Ribosome maturation factor RimM, a bacterial protein that helps assemble the small ribosomal subunit, was the target here, in a version from Bacteroidota. The binder was a nanobody, a single antibody domain that reaches its target mainly through three loops, CDR1, CDR2 and CDR3. Structures and outcomes alike were computed: each verdict on binding came from how an interface looked in a predicted structure, and nothing was measured.

Target sequence: MRKEECYQLGTIQKPHGLRGEVAVFLDVDDPSLYTELESVFVDQGGQLIPFFIEGVNVQAQKAIFKFEEVDSVEAAGSLTGRELYLPLAALPPLEGNAFYYHEIIGFRLVDVTSGEVGTISEVISGQQDLLVADRAGIEILVPLHDELIVRLDREKQELHMQLPEGLLDIYLEA
Starting nanobody sequence: DVQLVESGGGLVQPGGSLRLSCAASESIFSNDFMAWYRQGPGEQRELVAVIFDTGITHYADSVKGRFTISRDNAKNMVYLLMSNLRPEDTAVYYCNRFGLDPWGQGTQVTVSS

Predicted starting complex, target first:
Amino acid sequence: MRKEECYQLGTIQKPHGLRGEVAVFLDVDDPSLYTELESVFVDQGGQLIPFFIEGVNVQAQKAIFKFEEVDSVEAAGSLTGRELYLPLAALPPLEGNAFYYHEIIGFRLVDVTSGEVGTISEVISGQQDLLVADRAGIEILVPLHDELIVRLDREKQELHMQLPEGLLDIYLEA
Amino acid sequence: DVQLVESGGGLVQPGGSLRLSCAASESIFSNDFMAWYRQGPGEQRELVAVIFDTGITHYADSVKGRFTISRDNAKNMVYLLMSNLRPEDTAVYYCNRFGLDPWGQGTQVTVSS
């Protein structure tokens, strides 16, 4: 599993108890969604290694994990400071107009004034996030900003936006 | 609290040049898409040029090759260098983010012989 296909779930902070449990900080918006995890990837020297979970107990942003074959305080101690990852496909679904950037790749971009713009190929993160749409081989860059988002239609796979006035026309005039 | 002040307009002969300036409050320019619009007498406002935070620019066909948009993030300024001006370029010129309210007062450019 490659890191670009994963998101960080959290970090192992310290051993817990005497039987190999670890205390984990969950760096996610809603930790309650992770109470039944069966496995997680642990970053070991730049490689993501799968660890199977015997039990997990989540309390707010903290959790106690018991991994299979991690059965002593010494083994748990060796994991201190390591980061935990999950596949992007395991992200909790978002509702309404909230979305993950990877979720909208391949969606159609629709301008409320002009209609279909193109297929979303990329989101470029920066000080101003940019949405890249492909329209018959022409790359159309638009600012990705909450003020411009009208709605996300997951069933139709469409992101509806109000583009800056005249922007699409500039790309199409060529 | 966004404040936009356009300047640099004036009366110019056909074929002449002007440089317009746009000053904004410090937070808007460092990371924003910025645009120049213009509105001629009795006309709707039209987009003239855009510049992204990356420095990528695009232009309306009517001004392509004659106008250049640029930015100076250290000064919180956006510029429009207009060359080879024509009577049809006569308009009030505005800078804006996203084409949304509020708009500044604009700066008048008049191209007349």

Residues are numbered sequentially along each chain as shown. The site on RimM posed a mixed chemical problem. Its greasy part comprised Leu130, Leu141, Val142 and Pro143 on strands and Leu148, Leu167 and Ile170 on helices. Around these lay polar and charged groups: Gln127, Gln128, His145, Glu147, Glu165, Tyr171 and Glu173. A binder had to cover the first group without leaving the second unanswered.

The starting nanobody placed Phe33 of CDR1 on Pro143, Pro164 and Leu167, Phe52 of CDR2 on the strand residues, and Phe98 of CDR3 by His145. Arg97 formed a salt bridge with Glu147. Each mutant below was built on the best design so far, called the parent, and compared with it.

The first mutant carried F52Y in CDR2 and F98L in CDR3. In the parent, Phe52 lay against Leu130, Leu141 and Val142 of the target, while Phe98 touched Pro143, His145 and Leu148. The consequence for complex formation was predicted to be a large gain, and both changes were carried forward. Tyr52 kept Leu130 and Leu141 and added hydrogen bonds to the backbone of Leu141 and to Tyr171; Leu98 kept all three of its predecessor's neighbors. Tyrosine's hydroxyl probably helped, since it adds polar bonding to an aromatic ring, but the two changes were not separated.

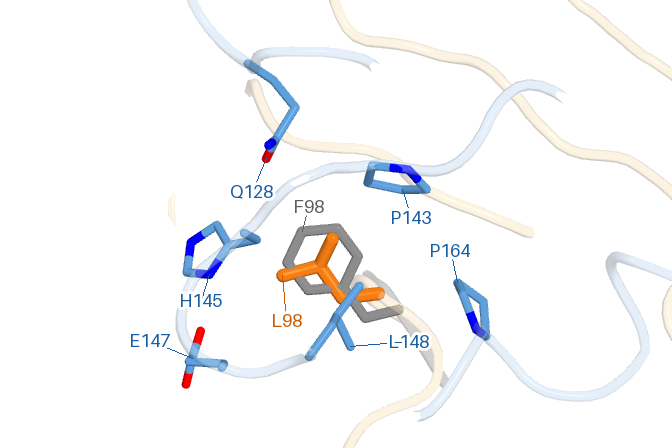
F98L beside Pro143, His145 and Leu148 of the target, with the old side chain in gray, the new one in orange and the target's residues in blue. In every panel, a dashed line is a polar contact in that particular model; the text goes by what most predictions agree on, which may be fewer bonds.

The next mutant combined F33P in CDR1 with Y52N in CDR2. The parent's Phe33 covered Pro143, Pro164 and Leu167, and its Tyr52 had the contacts just described. Where F33P+Y52N was made, the predicted affinity slipped a long way, and the parent stayed. Neither new residue could be placed reliably. Both changes removed an aromatic ring from a greasy area, which may be why.

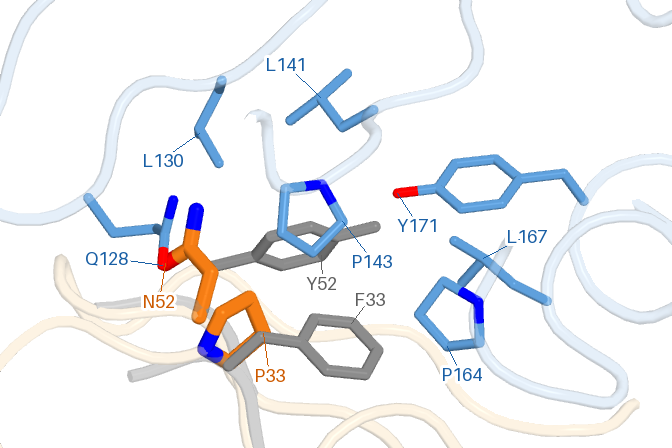
Y52N and F33P laid onto the parent's pose, near Leu130, Leu141, Pro143 and Leu167 of the target.

Y52I+D53T altered two neighbors in CDR2. Tyr52 bridged the leucines and Tyr171, while Asp53 hydrogen-bonded to the backbone of the target's Gln127 and Gln128 and rested on both. The binder's predicted grip was loosened greatly, so neither change was kept. The model gave no dependable position for Ile52 or Thr53. Isoleucine is greasy but cannot hydrogen-bond through its side chain, a plausible part of the loss.

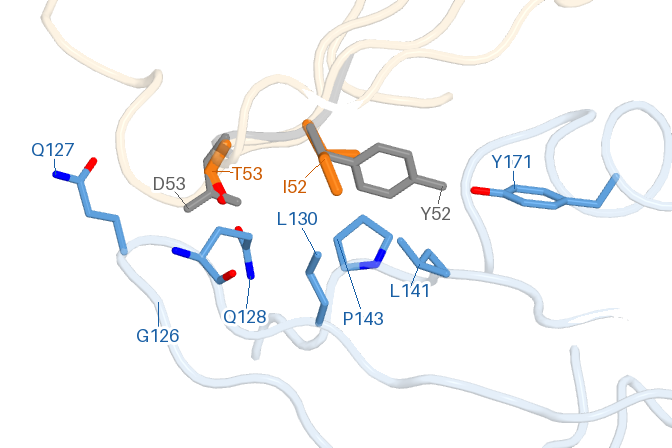
Y52I and D53T laid onto the parent's pose, near Gln127, Gln128, Leu141 and Tyr171 of the target.

In F33W+I56T, one change fell in CDR1 and the other in CDR2. Phe33 had its three greasy neighbors, and Ile56 sat against the target's Leu141. The mutant's predicted affinity decreased sharply, and the parent was retained. Trp33 still met Pro143 and Pro164 but not Leu167, and Thr56 held no lasting contact. Elsewhere, Leu47 lost Leu167 and Leu98 lost Leu148. Tryptophan's greater bulk may have fitted poorly here.

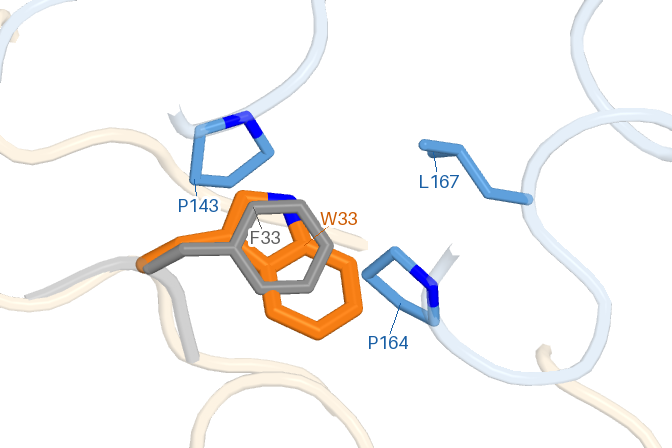
F33W beside Pro143, Pro164 and Leu167 of the target.

V50T+Y52G again concerned CDR2. In the parent, Val50 touched Ile170 of the target, and Tyr52 made its mixed set of contacts. The interface after these changes was predicted to be much less stable, and the parent stood. Neither replacement had a trustworthy pose. Glycine has no side chain with which to replace tyrosine's ring and hydroxyl, a likely contributor.

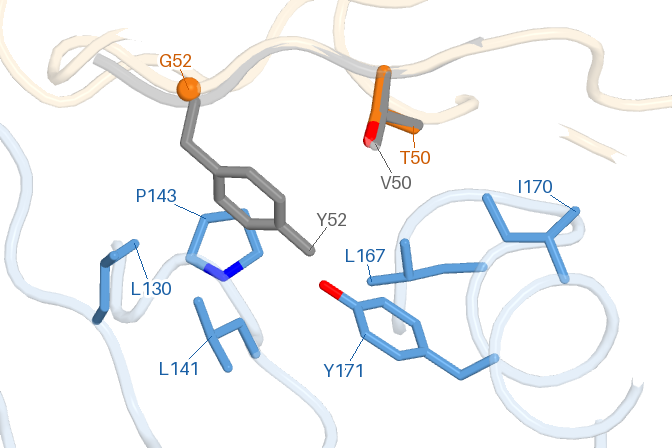
Y52G and V50T laid onto the parent's pose, near Leu130, Leu141, Ile170 and Tyr171 of the target.

Y52H+G99A paired CDR2 with CDR3. Tyr52 had its usual role; Gly99 only grazed the target's Pro164 and Glu165. The mutant was expected to fall far short of the parent in binding, and was set aside. Both new residues were left without a firm position. Histidine is aromatic and polar too, but its ring is smaller and less greasy than tyrosine's, which may have suited the leucines less.

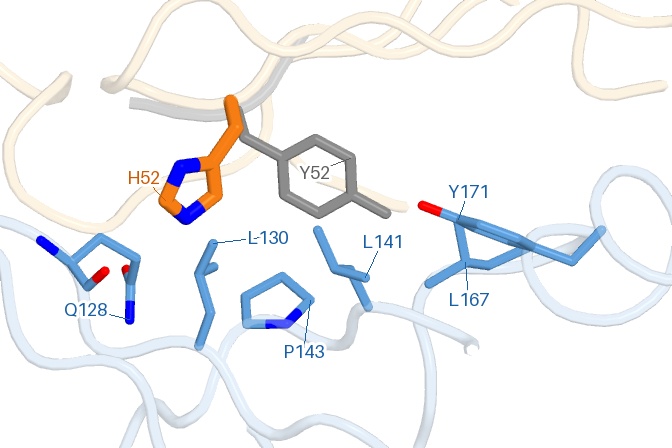
Y52H laid onto the parent's pose, near Leu130, Leu141 and Tyr171 of the target.

L98I+L100V made two conservative-looking changes in CDR3. Leu98 contacted Pro143, His145 and Leu148, and Leu100 lay along Glu147 and Leu148. For complex formation, the predicted consequence was a large loss, and the parent remained. Neither residue was placed with confidence. Isoleucine and valine are both branched close to the backbone, so the altered shape may have mattered even though the greasy character survived.

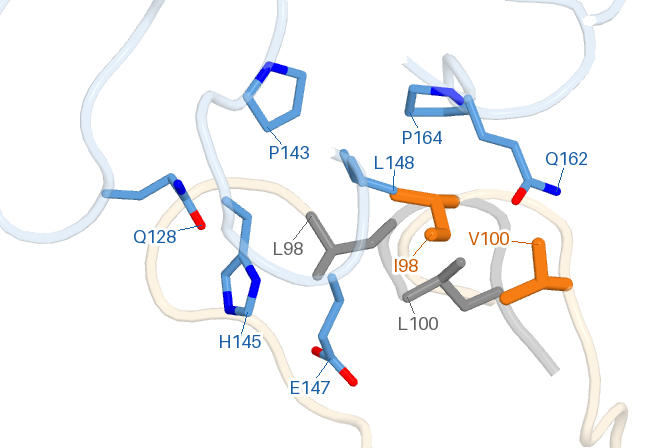
L98I and L100V laid onto the parent's pose, near Pro143, His145, Glu147 and Leu148 of the target.

D32H+F33W altered adjacent CDR1 residues. Asp32 made only slight contact with Gln128 and His145 of the target, whereas Phe33 was firmly set on Pro143, Pro164 and Leu167. With both changes made, predicted affinity slipped severely, and neither was adopted. No reliable placement emerged for either side chain. The extra size of tryptophan is again a possible cause, though the histidine's share is unknown.

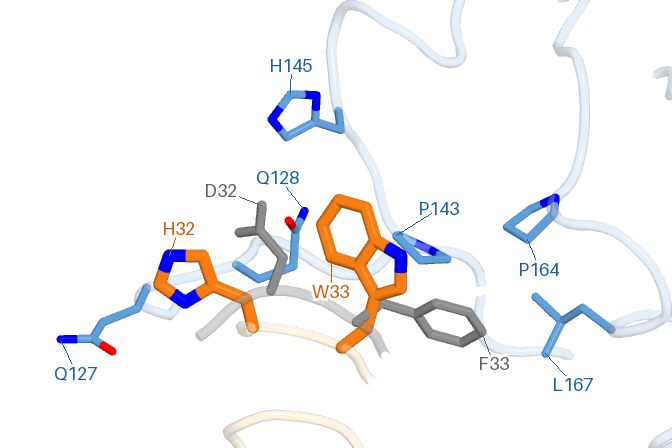
F33W and D32H near Gln128, His145, Pro143 and Leu167 of the target.

Y52R+I56V returned to CDR2. Tyr52 joined the leucines to Tyr171, and Ile56 added cover over Leu141. The predicted hold on the target was loosened markedly, and the parent was unchanged. Arg52 and Val56 both lacked a credible pose. Arginine's positive charge is a poor match for a leucine-lined patch, which could account for much of this.

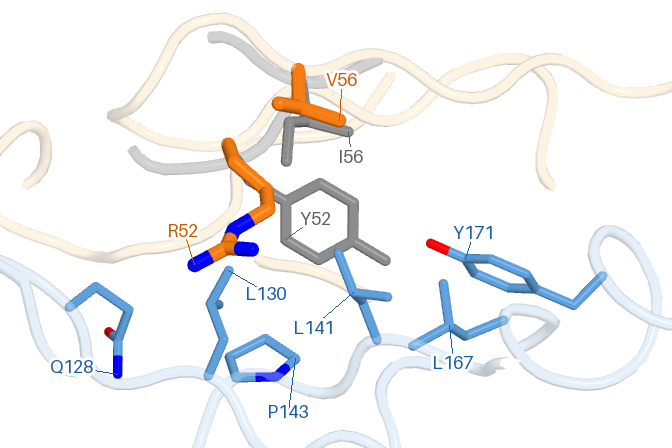
Y52R and I56V laid onto the parent's pose, near Leu130, Leu141 and Tyr171 of the target.

D53T+H58K left Tyr52 in place and altered two other CDR2 residues. Asp53 hydrogen-bonded to the backbone of Gln127 and Gln128 and touched both; His58 hydrogen-bonded to the backbone of Ile170 and lay against Ile170 and Tyr171. The mutant's predicted affinity increased clearly, and both changes joined the parent. Yet Thr53 kept only Gln128, and Lys58 only Tyr171. With fewer direct contacts than before, the gain is not explained by the contacts, nor can it be assigned to either change.

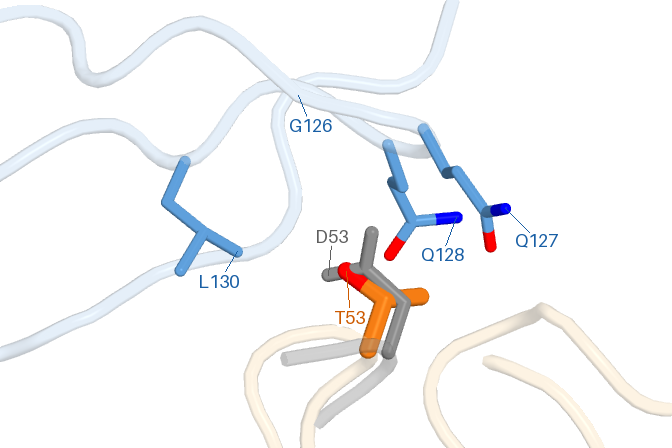
D53T beside Gln127, Gln128 and Leu130 of the target.

F33P+T53D tested CDR1 together with a return to the starting residue at position 53. Phe33 now also made a hydrogen bond from its backbone to Gln128, besides covering Pro143, Pro164 and Leu167; Thr53 rested on Gln128. The resulting interface was predicted to be far less stable, and the parent was kept. Pro33 retained only Pro143, and Asp53 had little more than a passing touch with the two glutamines. Leu98 shifted toward Pro164 and Leu167, losing His145 and Leu148, and the Arg97 salt bridge vanished. Proline's smaller, non-aromatic side chain probably left the greasy patch less covered.

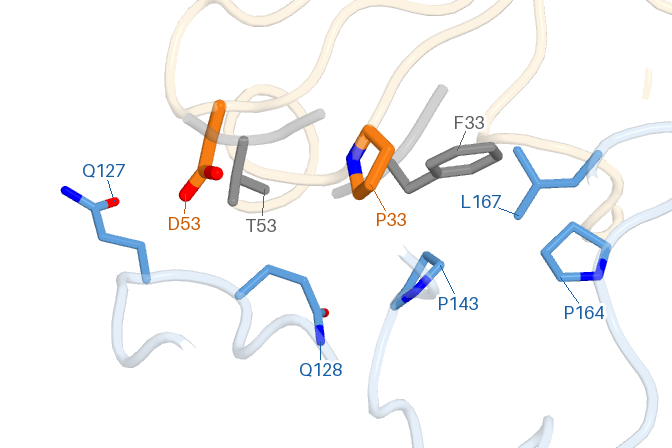
F33P and T53D near Gln127, Gln128, Pro143, Pro164 and Leu167 of the target.

F33W+R97E joined CDR1 to CDR3. Phe33 had the contacts just listed, and Arg97 formed its salt bridge with the target's Glu147. This mutant was expected to fall short of the parent in binding, by a clear margin, and was not adopted. Trp33 kept the backbone bond and both prolines but lost Leu167, while Glu97 found no stable partner. A negative charge facing Glu147 would be expected to repel it. Lys58 gained Ile170, but Leu47 lost Leu167 and Leu98 lost Leu148.

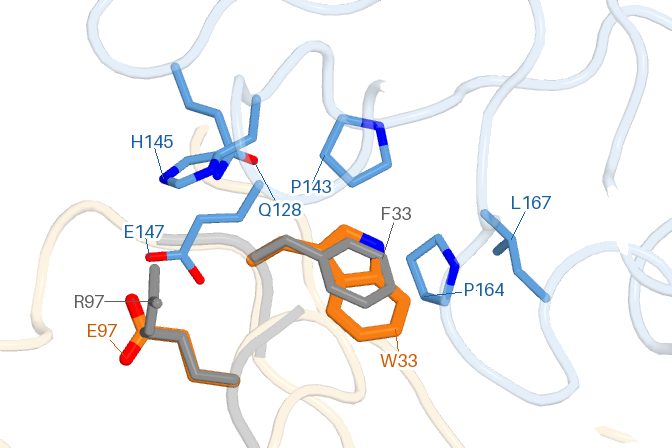
F33W and R97E near Pro143, Pro164, Leu167 and Glu147 of the target.

Y52R+L100W spanned CDR2 and CDR3. Tyr52 kept its leucine contacts and hydrogen bonds in the parent, and Leu100 sat on Glu147 and Leu148. The consequence for complex formation was a large predicted loss, so the parent held. Neither arginine nor tryptophan settled into a reliable position. Charge beside leucines again offers a reasonable, unproven explanation.

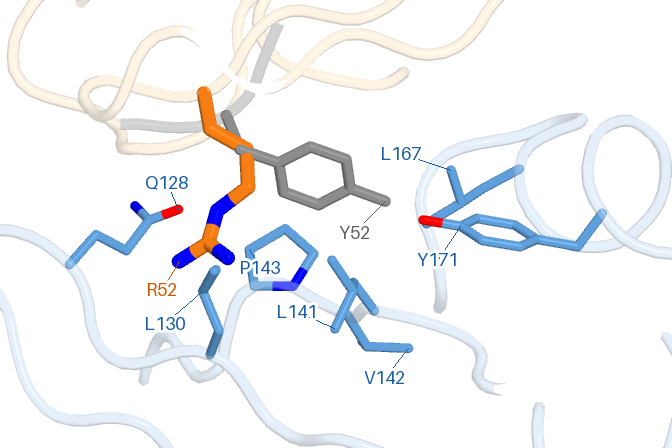
Y52R laid onto the parent's pose, near Leu130, Leu141, Val142 and Tyr171 of the target.

F33W+I56R placed a larger ring in CDR1 and a charge in CDR2. Phe33 covered its greasy trio and bonded through its backbone to Gln128; Ile56 touched Leu141. Predicted affinity slipped plainly, and neither change was kept. Trp33 now met Pro143 and His145, without Pro164, Leu167 or the backbone bond. Arg56 still reached Leu141, and Lys58 gained Ile170. The displaced tryptophan, perhaps too bulky, is the more visible disturbance.

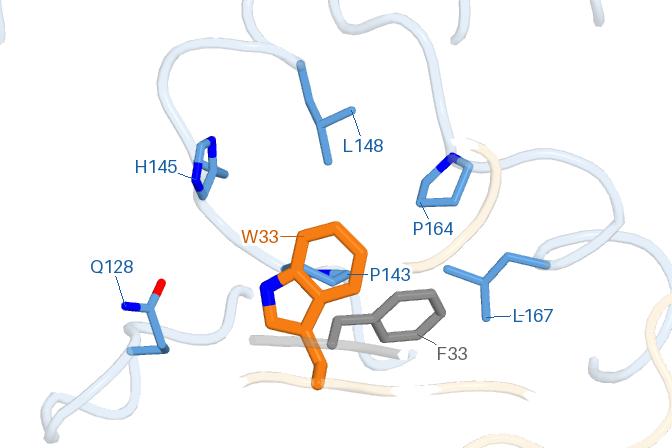
F33W near Pro143, His145, Pro164 and Leu167 of the target.

F33W+Y52L altered both aromatic residues at the center of the site. Phe33 and Tyr52 had the same parent contacts as before. The predicted grip was weakened greatly, and the parent persisted. Both new side chains lacked a convincing pose. Leucine could supply grease at position 52 but no hydrogen bond, a likely shortcoming.

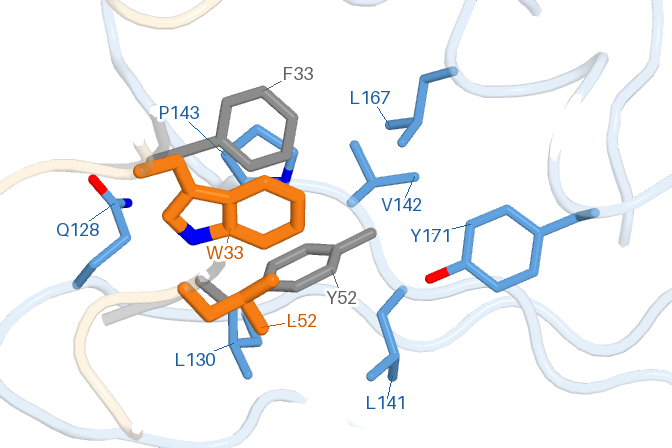
F33W and Y52L near Leu130, Leu141, Pro143 and Leu167 of the target.

Y52R+R97K put arginine in CDR2 and swapped one positive residue for another in CDR3. Tyr52 had its mixed contacts, and Arg97 its salt bridge to Glu147. The mutant's predicted affinity decreased strongly, and the parent stayed. Neither residue was confidently positioned. Since lysine preserves the positive charge at 97, the arginine among the leucines is the easier suspect.

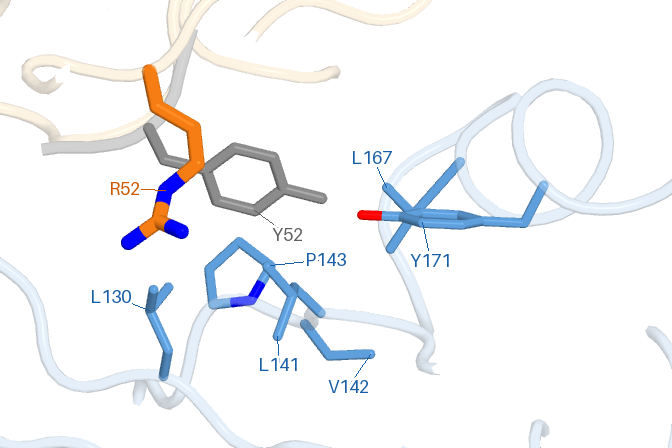
Y52R near Leu130, Leu141, Val142 and Tyr171 of the target.

I56T+R97E altered CDR2 and CDR3. Ile56 lay on Leu141, and Arg97 was paired with Glu147. The interface was predicted to be plainly less stable, and the parent was retained. Neither Thr56 nor Glu97 kept a steady contact with the target. Lost greasy cover and a reversed charge both fit the result, but their shares cannot be divided.

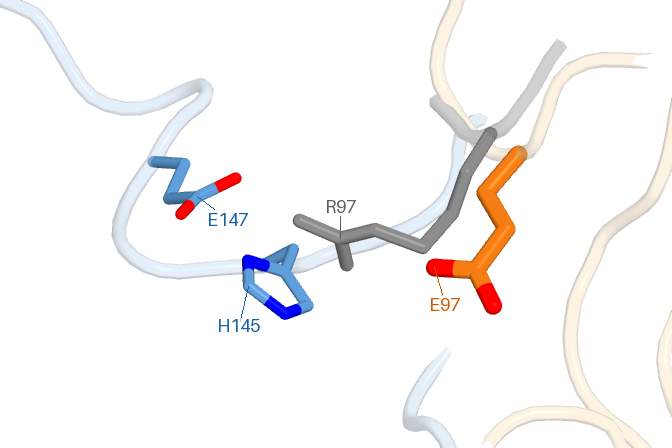
R97E near His145 and Glu147 of the target.

The overall best design was therefore the start plus F52Y, F98L, D53T and H58K, predicted to bind far better than the start, with a confidently modelled interface.

Best design sequence: DVQLVESGGGLVQPGGSLRLSCAASESIFSNDFMAWYRQGPGEQRELVAVIYTTGITKYADSVKGRFTISRDNAKNMVYLLMSNLRPEDTAVYYCNRLGLDPWGQGTQVTVSS

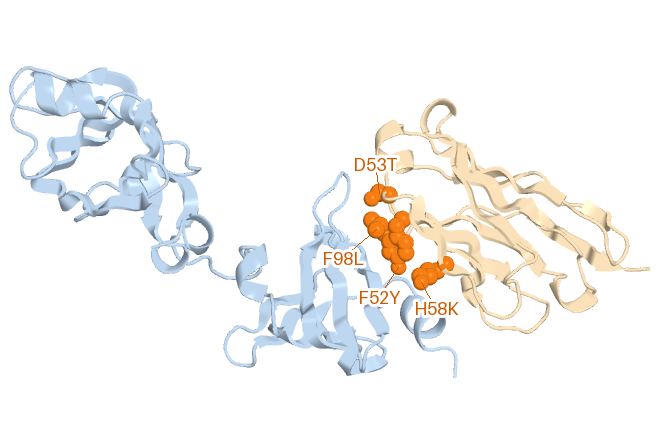
The whole complex, with RimM in pale blue, the nanobody in pale orange and the four changed side chains as orange spheres.

What, then, do the predictions favor against this target? At position 52, they favor tyrosine, which serves Leu130, Leu141 and Tyr171 at once; asparagine, isoleucine, glycine, histidine, arginine and leucine all appeared in losing mutants, though always with a partner. At 33, they favor phenylalanine over Pro143, Pro164 and Leu167. Proline lost cover, and tryptophan lacked Leu167 whenever it was confidently placed.

Position 97 seems to want arginine opposite Glu147; glutamate is best avoided, while lysine was never tested apart from Y52R. Leucine is favored at 98 and 100, and isoleucine at 56, to cover Pro143, Leu148 and Leu141, but these preferences also rest on paired changes. Threonine at 53 and lysine at 58 did well together, for reasons the contacts do not reveal. The framework contributes too: Leu47 covers Gly166, Leu167 and Ile170, and Arg45 pairs with Glu165, whereas Asp61 sits uneasily near the like-charged Glu173. In short, the predictions favor fitted greasy side chains over the center, a tyrosine that can also hydrogen-bond, and positive charge where RimM is acidic.